The target is RsbS, an RsbT antagonist protein from Thermomonosporaceae, and the binder is a 73-residue minibinder.

Target sequence: MDRVPVLELDGVLLASIQTELTDATVVALQEDLLDRAAATGADGVVIDVSAVEVIDSYLARVLTEITLAVRMLAARTVVAGMRPAVAVTLVEMGLDLPGVETARSPAHALEMLARR

Starting binder: MTLKEAYKELEKEIKEKKDNDAYALIESIGDGQLLAFEFSDGSFFAYYEKDPKQYYRFLKNDEELDEFEEELQ

Structure prediction before any mutation:
């Protein structure tokens, strides 16, 4: 089973989505993020979607679920590198990622999390 | 104008600027939703929807985006 790597940098967790996720990979990512966030007391999670050219309702739902779970741990979620076509699709689906922040890049996301 | 129509304007600007690195920001403002597409030169294409009204504007920099956002409050 392929796993999305989760990196920890100064109290922030980073995951980069490189391909379309299978259901199993998605469940593993959610579990890994929650386990790591709880264990480290992370202040935030950065999800880099710059490699995502096309988004479907499944990936959009997964991002929402991750965001909600992270908020339950009193942490913030930043989605970085969203392509214009992806953003338009999310809005047309009515999935605006409630409670999530957006950033140009993972570096910008880390800056946002450091300043708040 | 609809989001689909606004996206056609965005695509024209991406092509004119030859900008393959534009990215999107989503924000809720004043009971509506703002999509701000930032180009590599620091300018923006902003689209705001508060059903049934839609607004869009090409903006030169962060300051103009801030001014646009204040208008939406």
């Amino acid at each position: 089973m392929d796993r999305v790597p989760v990196l920890e940098l100064d109290g922030v967790l980073l995951a980069s989505i490189q391909t379309e996720l299978t259901d199993a990979t998605v469940v593993a990512l959610q579990e890994d993020l929650l386990d790591r966030a709880a264990a480290t007391g992370a202040d935030g999670v950065v999800i880099d979607v710059s490699a995502v050219e096309v988004i479907d309702s499944y990936l959009a739902r997964v991002l929402t679920e991750i965001t909600l779970a992270v908020r339950m741990l009193a942490a913030r979620t930043v989605v970085a590198g969203m392509r214009p076509a992806v953003a338009v699709t999310l809005v047309e689906m009515g999935l605006d990622l409630p409670g999530v922040e957006t950033a140009r890049s993972p570096a910008h996301a880390l800056e946002m999390l450091a300043r708040r | 104008m609809t989001l689909k129509e606004a996206y056609k304007e965005l695509e024209k600007e991406i092509k004119e600027k030859k900008d393959n690195d534009a990215y999107a920001l989503i924000e809720s403002i004043g009971d509506g939703q703002l999509l701000a597409f930032e180009f590599s030169d620091g300018s923006f294409f902003a689209y705001y929807e508060k059903d049934p009204k839609q607004y869009y504007r090409f903006l030169k920099n962060d300051e103009e985006l801030d001014e646009f956002e204040e208008e939406l409050q």

The site comprises the target helix carrying Pro84, Val88 and Val91, its flanking loops, and a short strand at Thr102 and Ala103. Binder Leu3 and Tyr7, on the first helix, and Leu35 and Phe37, on the second strand, lie against that target helix. The binder's first strand, including residues 23 to 26, forms hydrogen bonds with Met82 and Thr102.

Every structure and outcome here is computed, and none is measured. Swaps are always in the binder, and residues numbered above 80 are always the target's. Each round modifies the current lead, meaning the best design so far.

## Round 1

Which binds more tightly, the Ser28His + Gln33Val variant or the starting design? The variant is predicted to, and it becomes the current lead.

Ser28, on the first strand, has no stable partner. His28 reaches a target loop, hydrogen-bonding to the Asp96 backbone and resting against Asp96 and Pro98. On the second strand, Val33 meets Asp96, which Gln33 only grazes. Engaging this loop probably helps, though either swap could be responsible.

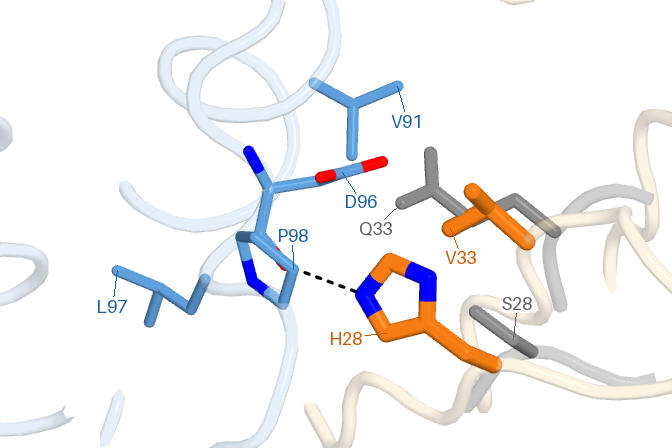
Ser28His + Gln33Val near Val91, Asp96 and Pro98, with old side chains gray, new ones orange and target residues blue. Dashes in these pictures mark polar contacts in a single prediction; the text follows the consensus of the predictions, so the two can differ.

## Round 2

What is the verdict on Tyr7Leu + Leu25Met? The pair is predicted to be highly detrimental.

In the current lead, Tyr7 covers Pro84, Ala85 and Val88, while Leu25 lies against Thr102 and Ala103. The variant cannot be placed reliably on the target, so there are no new contacts to explain the loss.

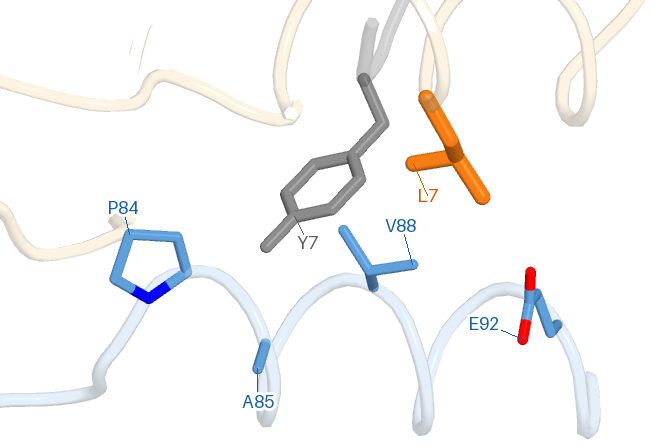
Tyr7Leu beside target Pro84, Ala85 and Val88.

## Round 3

Would Tyr7Leu + Lys8Glu + Tyr23Leu mature affinity? No, it is expected to erode it.

Leu7 keeps Val88 but loses Pro84 and Ala85. Leu23 touches Gly81 and Arg104, but has no hydroxyl to reproduce the tyrosine's hydrogen bond to Arg104. Helix position 8 makes no lasting contact with either charge, so the tyrosine replacements are the likelier causes.

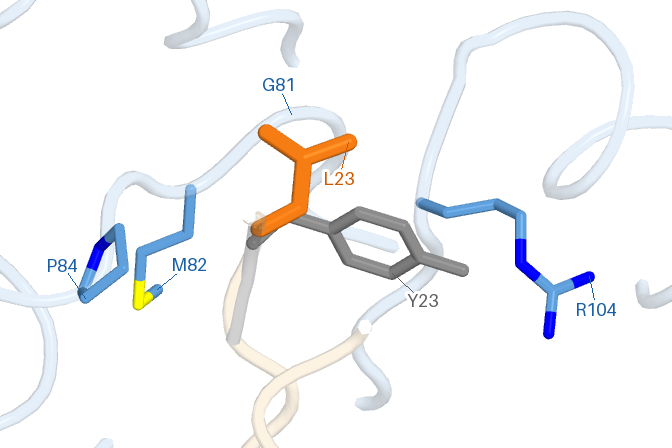
Tyr23Leu beside target Gly81 and Arg104.

## Round 4

Does the Leu3His + Lys4Asn + Tyr7Glu variant or the current lead hold the target more tightly? The current lead does, by a wide predicted margin.

His3 merely brushes Val91, where leucine meets both Val88 and Val91. Asn4 loses lysine's faint contact with Glu92. Glu7 abandons the tyrosine's nonpolar patch and brings a negative charge near Glu92. Lost hydrophobic contact and repulsion plausibly outweigh a new contact between binder Ala24 and Met82.

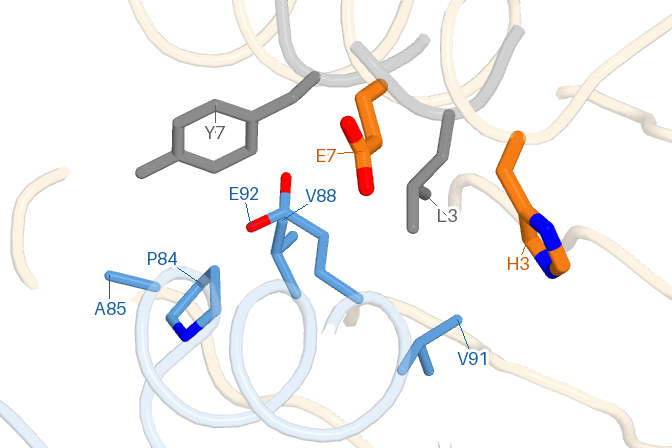
Tyr7Glu + Leu3His facing target Val88, Val91 and Glu92.

## Round 5

How does Tyr7Trp + His28Tyr fare? The prediction is unfavorable.

Trp7 covers the same residues as tyrosine. Tyr28 still touches Asp96, but trades Pro98 for Leu97 and moves its hydrogen bond from the backbone of Asp96 to that of Leu97. Binder Val33 shifts from Asp96 to Val91. The loop may suit histidine better, but the contacts do not single out a cause.

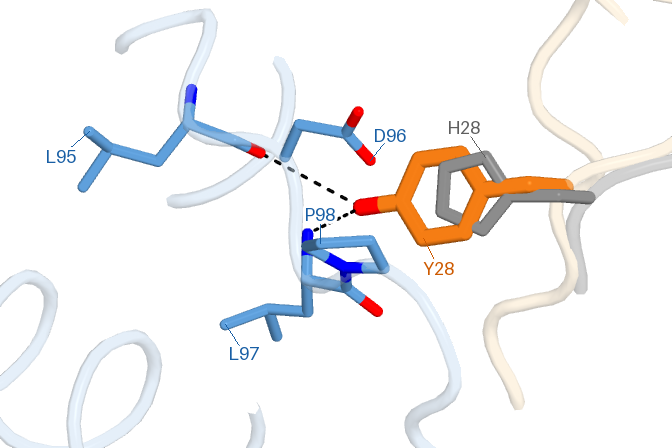
His28Tyr beside target Asp96, Leu97 and Pro98.

## Round 6

Is Leu3Trp + Tyr7Trp + Ala24Tyr an affinity-maturing change? No, modelled affinity falls sharply.

No dependable binding position emerges. Large rings replace both helix residues that meet Val88, and another replaces Ala24, whose backbone pairs with that of Met82. Crowding is a reasonable guess, though it cannot be traced to one swap.

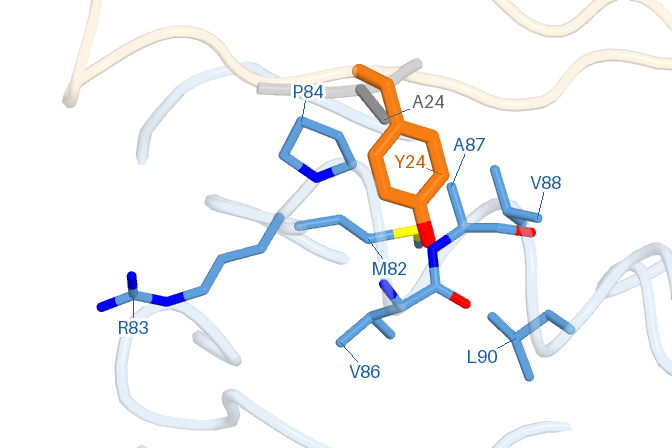
Ala24Tyr, overlaid on the earlier design's pose, near target Met82, Pro84 and Ala87.

## Round 7

Which makes the tighter complex, the Leu3Val + Glu38Ala variant or the current lead? The calculation favors the current lead.

Val3 loses Val88 and Val91, apparently being too short to reach them, and binder Leu35 also loses Val91. On the second strand, Ala38 cannot replace the salt bridge between glutamate and Arg104. Either the hydrophobic or the electrostatic loss could account for the decline.

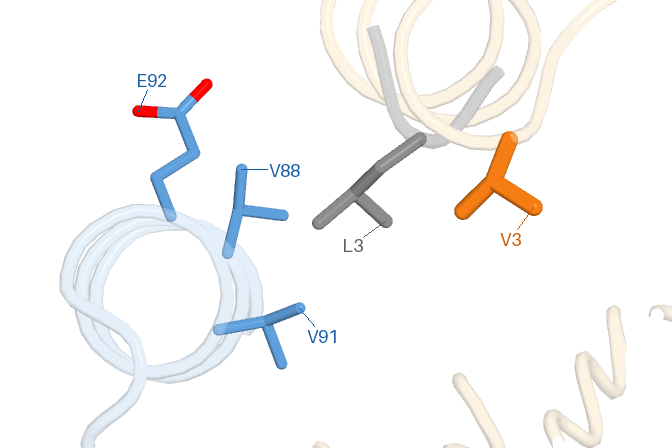
Leu3Val opposite target Val88 and Val91.

## Round 8

What is the verdict on Tyr7Leu + Tyr23Leu? It is computed to be detrimental.

As in round 3, Leu7 retains only Val88, and Leu23 touches Gly81 and Arg104 without the hydrogen bond. Binder Ala24 gains Met82, but Leu3 loses Val88. These leucines therefore cause a predicted decline without Lys8Glu, although their separate effects remain unknown.

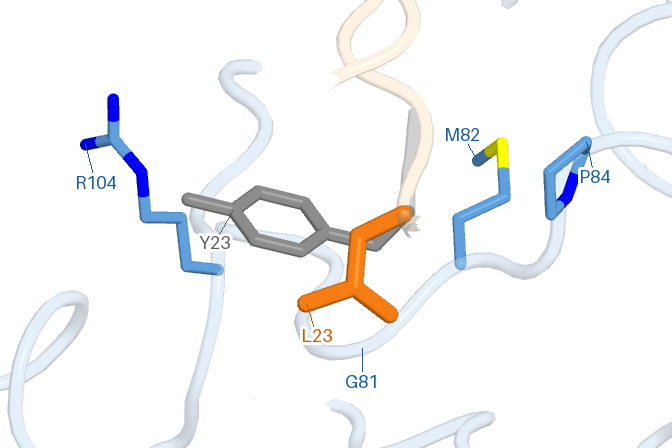
Tyr23Leu near target Gly81, Met82 and Arg104.

## Round 9

Would Leu3Phe + Tyr7Gly + Ala24Tyr count as affinity maturation? No, a large loss is predicted.

The variant has no trustworthy placement. Glycine removes the side chain covering Pro84, Ala85 and Val88 and tends to destabilize helices. Tyr24 and an aromatic residue at position 3 also appear in round 6, which casts suspicion on both without isolating either.

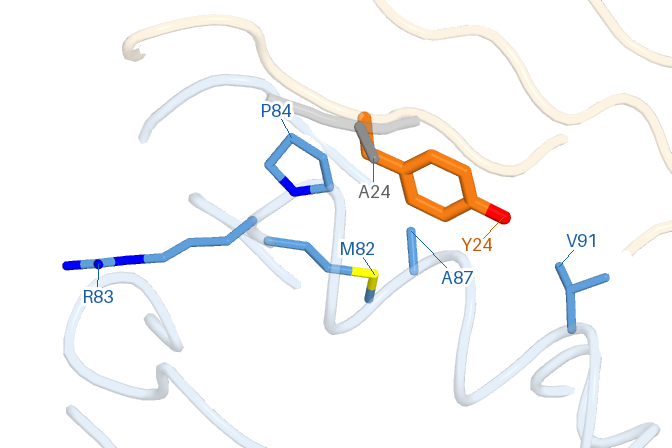
Ala24Tyr near target Met82, Pro84 and Ala87.

## Round 10

Between the Lys4Arg + Tyr7Leu + Leu10Val variant and the current lead, which binds better? The variant has the higher predicted affinity, and all three swaps carry forward.

Where Lys4 only skims Glu92, Arg4 forms a salt bridge with it, hydrogen-bonds to Thr89 and touches Val88. This time Leu7 covers Pro84, Ala85 and Val88, as tyrosine does. Further along the helix, Val10 settles against Pro84, which Leu10 hardly reaches. Binder Leu35 gains Ala87 and Val88, while Val33 loses Asp96.

Leu7 also occurs in three losing variants, so its value seems to depend on the accompanying swaps. Here the helices may fit together more closely.

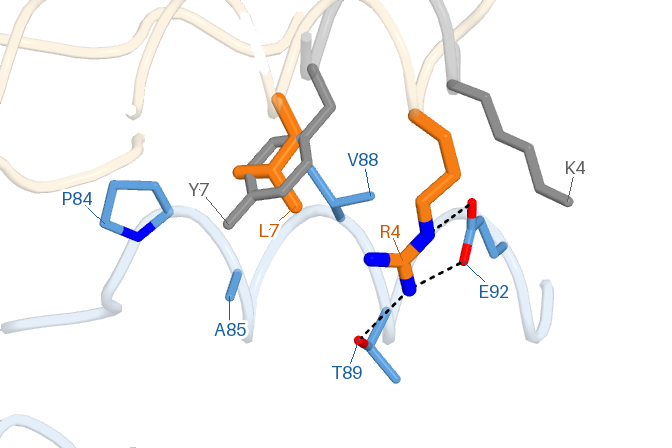
Tyr7Leu + Lys4Arg facing target Pro84, Val88, Thr89 and Glu92.

## Round 11

How should Arg4Ser + Tyr23Phe be judged? It is predicted to be neutral, and the current lead stays.

Ser4 gives up arginine's salt bridge and other contacts but hydrogen-bonds to Glu92. Phe23 keeps Arg104 and loses Gly81. Unless the swaps offset each other, neither the charge at position 4 nor the hydroxyl at position 23 is essential, which cautions against crediting round 10 to the salt bridge alone.

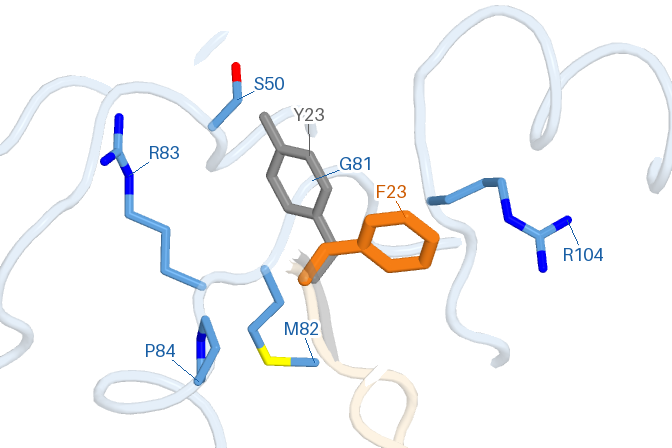
Tyr23Phe near target Gly81 and Arg104.

## Round 12

Does Leu25Arg + Glu27Lys mature affinity? Yes, according to the prediction, and this variant becomes the current lead.

Arg25 preserves leucine's contacts with Thr102 and Ala103, adds a hydrogen bond to the Thr102 backbone and extends to His108. Binder Arg4 loses Val88. Position 27, on the same strand, has no persistent contact before or after. Arginine's long stem and polar tip offer the more direct explanation, but the charge reversal at 27 may contribute.

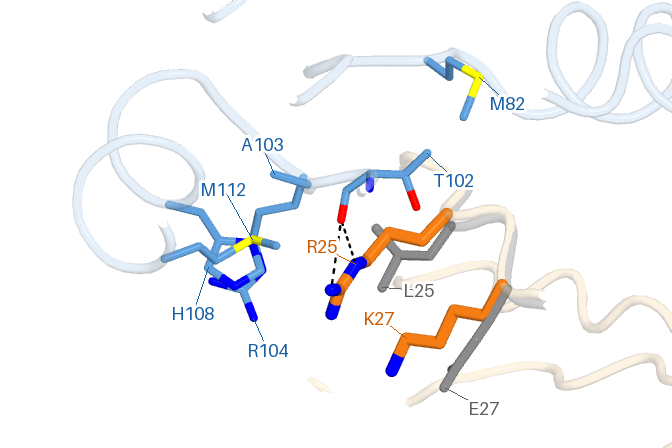
Leu25Arg + Glu27Lys near target Thr102, Ala103 and His108.

## Round 13

Which binds more strongly, the Tyr23His + Val33Ile + Glu38Trp variant or the current lead? The current lead is expected to.

Tyr23 now lies against Gly81 and Arg83, whereas His23 meets Gly81, Met82 and Arg104. Ile33 firms up valine's slight contacts with Val91 and Asp96. Trp38 touches Arg104 but forfeits the salt bridge. As in round 7, removing that charge pair accompanies a decline, suggesting that added bulk is a poor substitute.

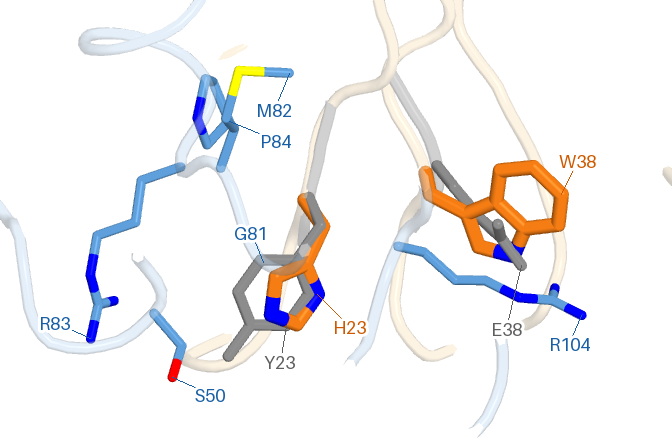
Tyr23His + Glu38Trp near target Gly81, Arg83 and Arg104.

## Round 14

What is the verdict on Arg4Lys + Phe37Ala + Glu38Gln? It is strongly detrimental in the model.

Lys4 touches Glu92 without a salt bridge, and Gln38 reduces the Arg104 salt bridge to a hydrogen bond. Ala37 keeps Pro84 but loses Val88. Binder Tyr23 moves from Gly81 and Arg83 to Ala103, Leu3 gains Glu92, and Arg25 loses its hydrogen bond to Thr102. Given the tolerance at position 4 in round 11, the second-strand swaps are the stronger suspects.

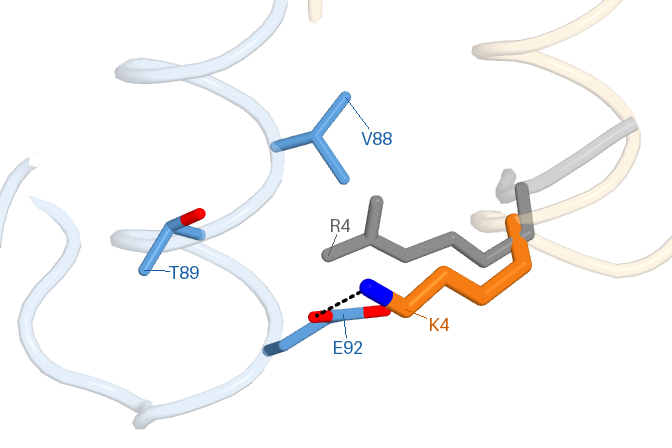
Arg4Lys beside target Val88, Thr89 and Glu92.

## Round 15

Would Leu7Trp + Phe37Leu be affinity-maturing? No, predicted affinity drops steeply.

Trp7 meets the same residues as leucine, while Leu37, like Ala37, keeps Pro84 and loses Val88. Binder Val10 and Tyr23 lose their contacts, although Leu3, Ile14 and Val33 gain some. Phenylalanine's ring may be needed to span Pro84 and Val88, but tryptophan's bulk could also be disturbing the fit.

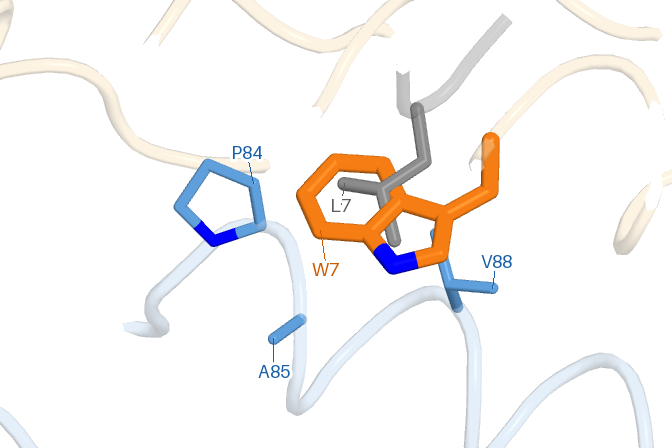
Leu7Trp against target Pro84, Ala85 and Val88.

## Round 16

Which is the tighter binder, the Ala24Glu + His28Asp + Val33Ile variant or the current lead? The current lead is predicted to be much tighter.

Glu24 keeps the backbone pairing with Met82 and adds Ala87, and Ile33, like valine, only grazes Val91 and Asp96. Asp28 loses histidine's hydrogen bonds to Asp96 and its contact with Pro98, and sets a negative charge beside Asp96. Binder Arg25 loses Thr102 and Tyr23 loses Arg83, though Arg4 regains Val88. Repulsion at the loop is a likely contributor, as is a charge beside nonpolar Ala87.

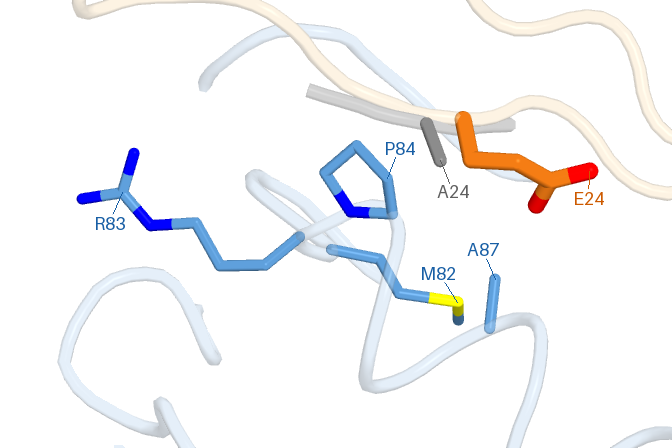
Ala24Glu near target Met82 and Ala87.

## Round 17

How does Arg4Asn + Arg25Glu + Leu35Gly come out? It is predicted to be very damaging.

No credible complex is obtained. The swaps remove the arginine paired with Glu92, reverse the charge beside Thr102 and His108, and delete the leucine side chain covering Ala87, Val88 and Val91. Glycine may also weaken the binder's sheet. Their individual costs cannot be separated.

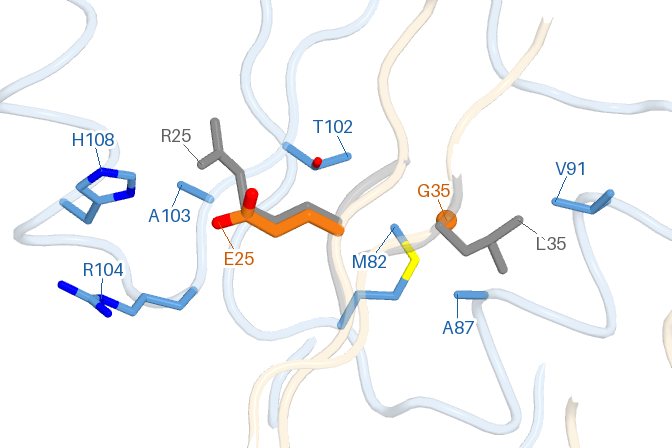
Arg25Glu + Leu35Gly near target Ala87, Val91, Thr102 and His108.

## Round 18

Is Ile26Lys + Phe37His a step toward higher affinity? No, the computed result is a large step back.

This variant also lacks a convincing placement. In the current lead, Ile26 nestles among Met82, Ala87, Leu90, Val91 and Asp96 and makes a backbone hydrogen bond with Thr102, while Phe37 spans Pro84 and Val88. Putting a charge and a polar ring into these mostly hydrophobic surroundings is probably costly.

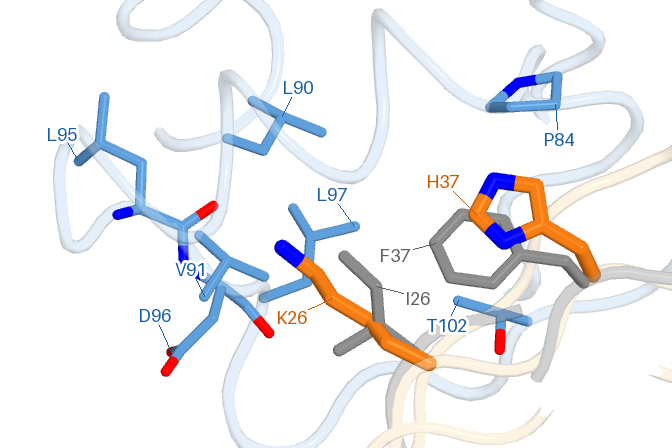
Ile26Lys + Phe37His, overlaid on the earlier design's pose, near target Pro84, Leu90, Val91 and Thr102.

## What the target favors

The best design is the round 12 variant, which carries Lys4Arg, Tyr7Leu, Leu10Val, Leu25Arg, Glu27Lys, Ser28His and Gln33Val. It is predicted to bind far better than the starting design, and its interface is modelled with confidence.

Final binder: MTLREALKEVEKEIKEKKDNDAYARIKHIGDGVLLAFEFSDGSFFAYYEKDPKQYYRFLKNDEELDEFEEELQ

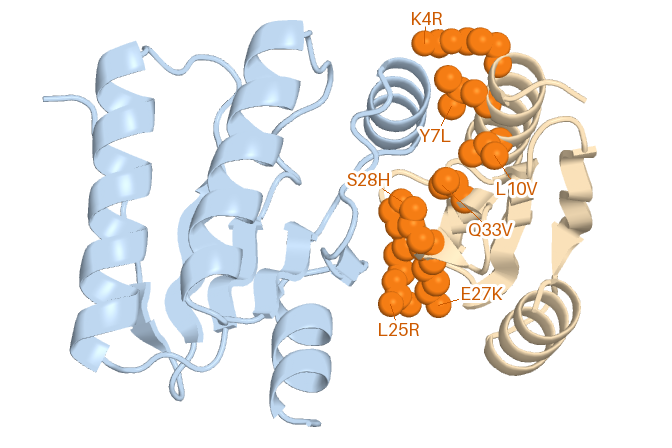
The final complex, with the target pale blue, the binder pale orange and side chains that differ from the start shown as orange spheres.

The predictions favor hydrophobic cover over the target helix from Pro84 to Val91, supplied by binder Leu3, Leu7, Val10, Ile26, Leu35 and Phe37. Binder positions 24 and 26 add backbone-mediated hydrogen bonds with Met82 and Thr102, and a small alanine suits 24.

Around that core, they favor His28 at Asp96 and Pro98, Arg25 along Thr102, Ala103 and His108, and Glu38 opposite Arg104. Position 23 appears to accept tyrosine or phenylalanine, and position 4 either arginine or serine facing Glu92.

Because swaps always come in groups, these preferences are inferences. The predictions argue against acidic residues near Glu92 or Asp96, polar residues or glycine in the hydrophobic patch, smaller side chains at 3 and 37, tryptophan at 7, large rings at 3 and 24, and loss of the negative charge at 38.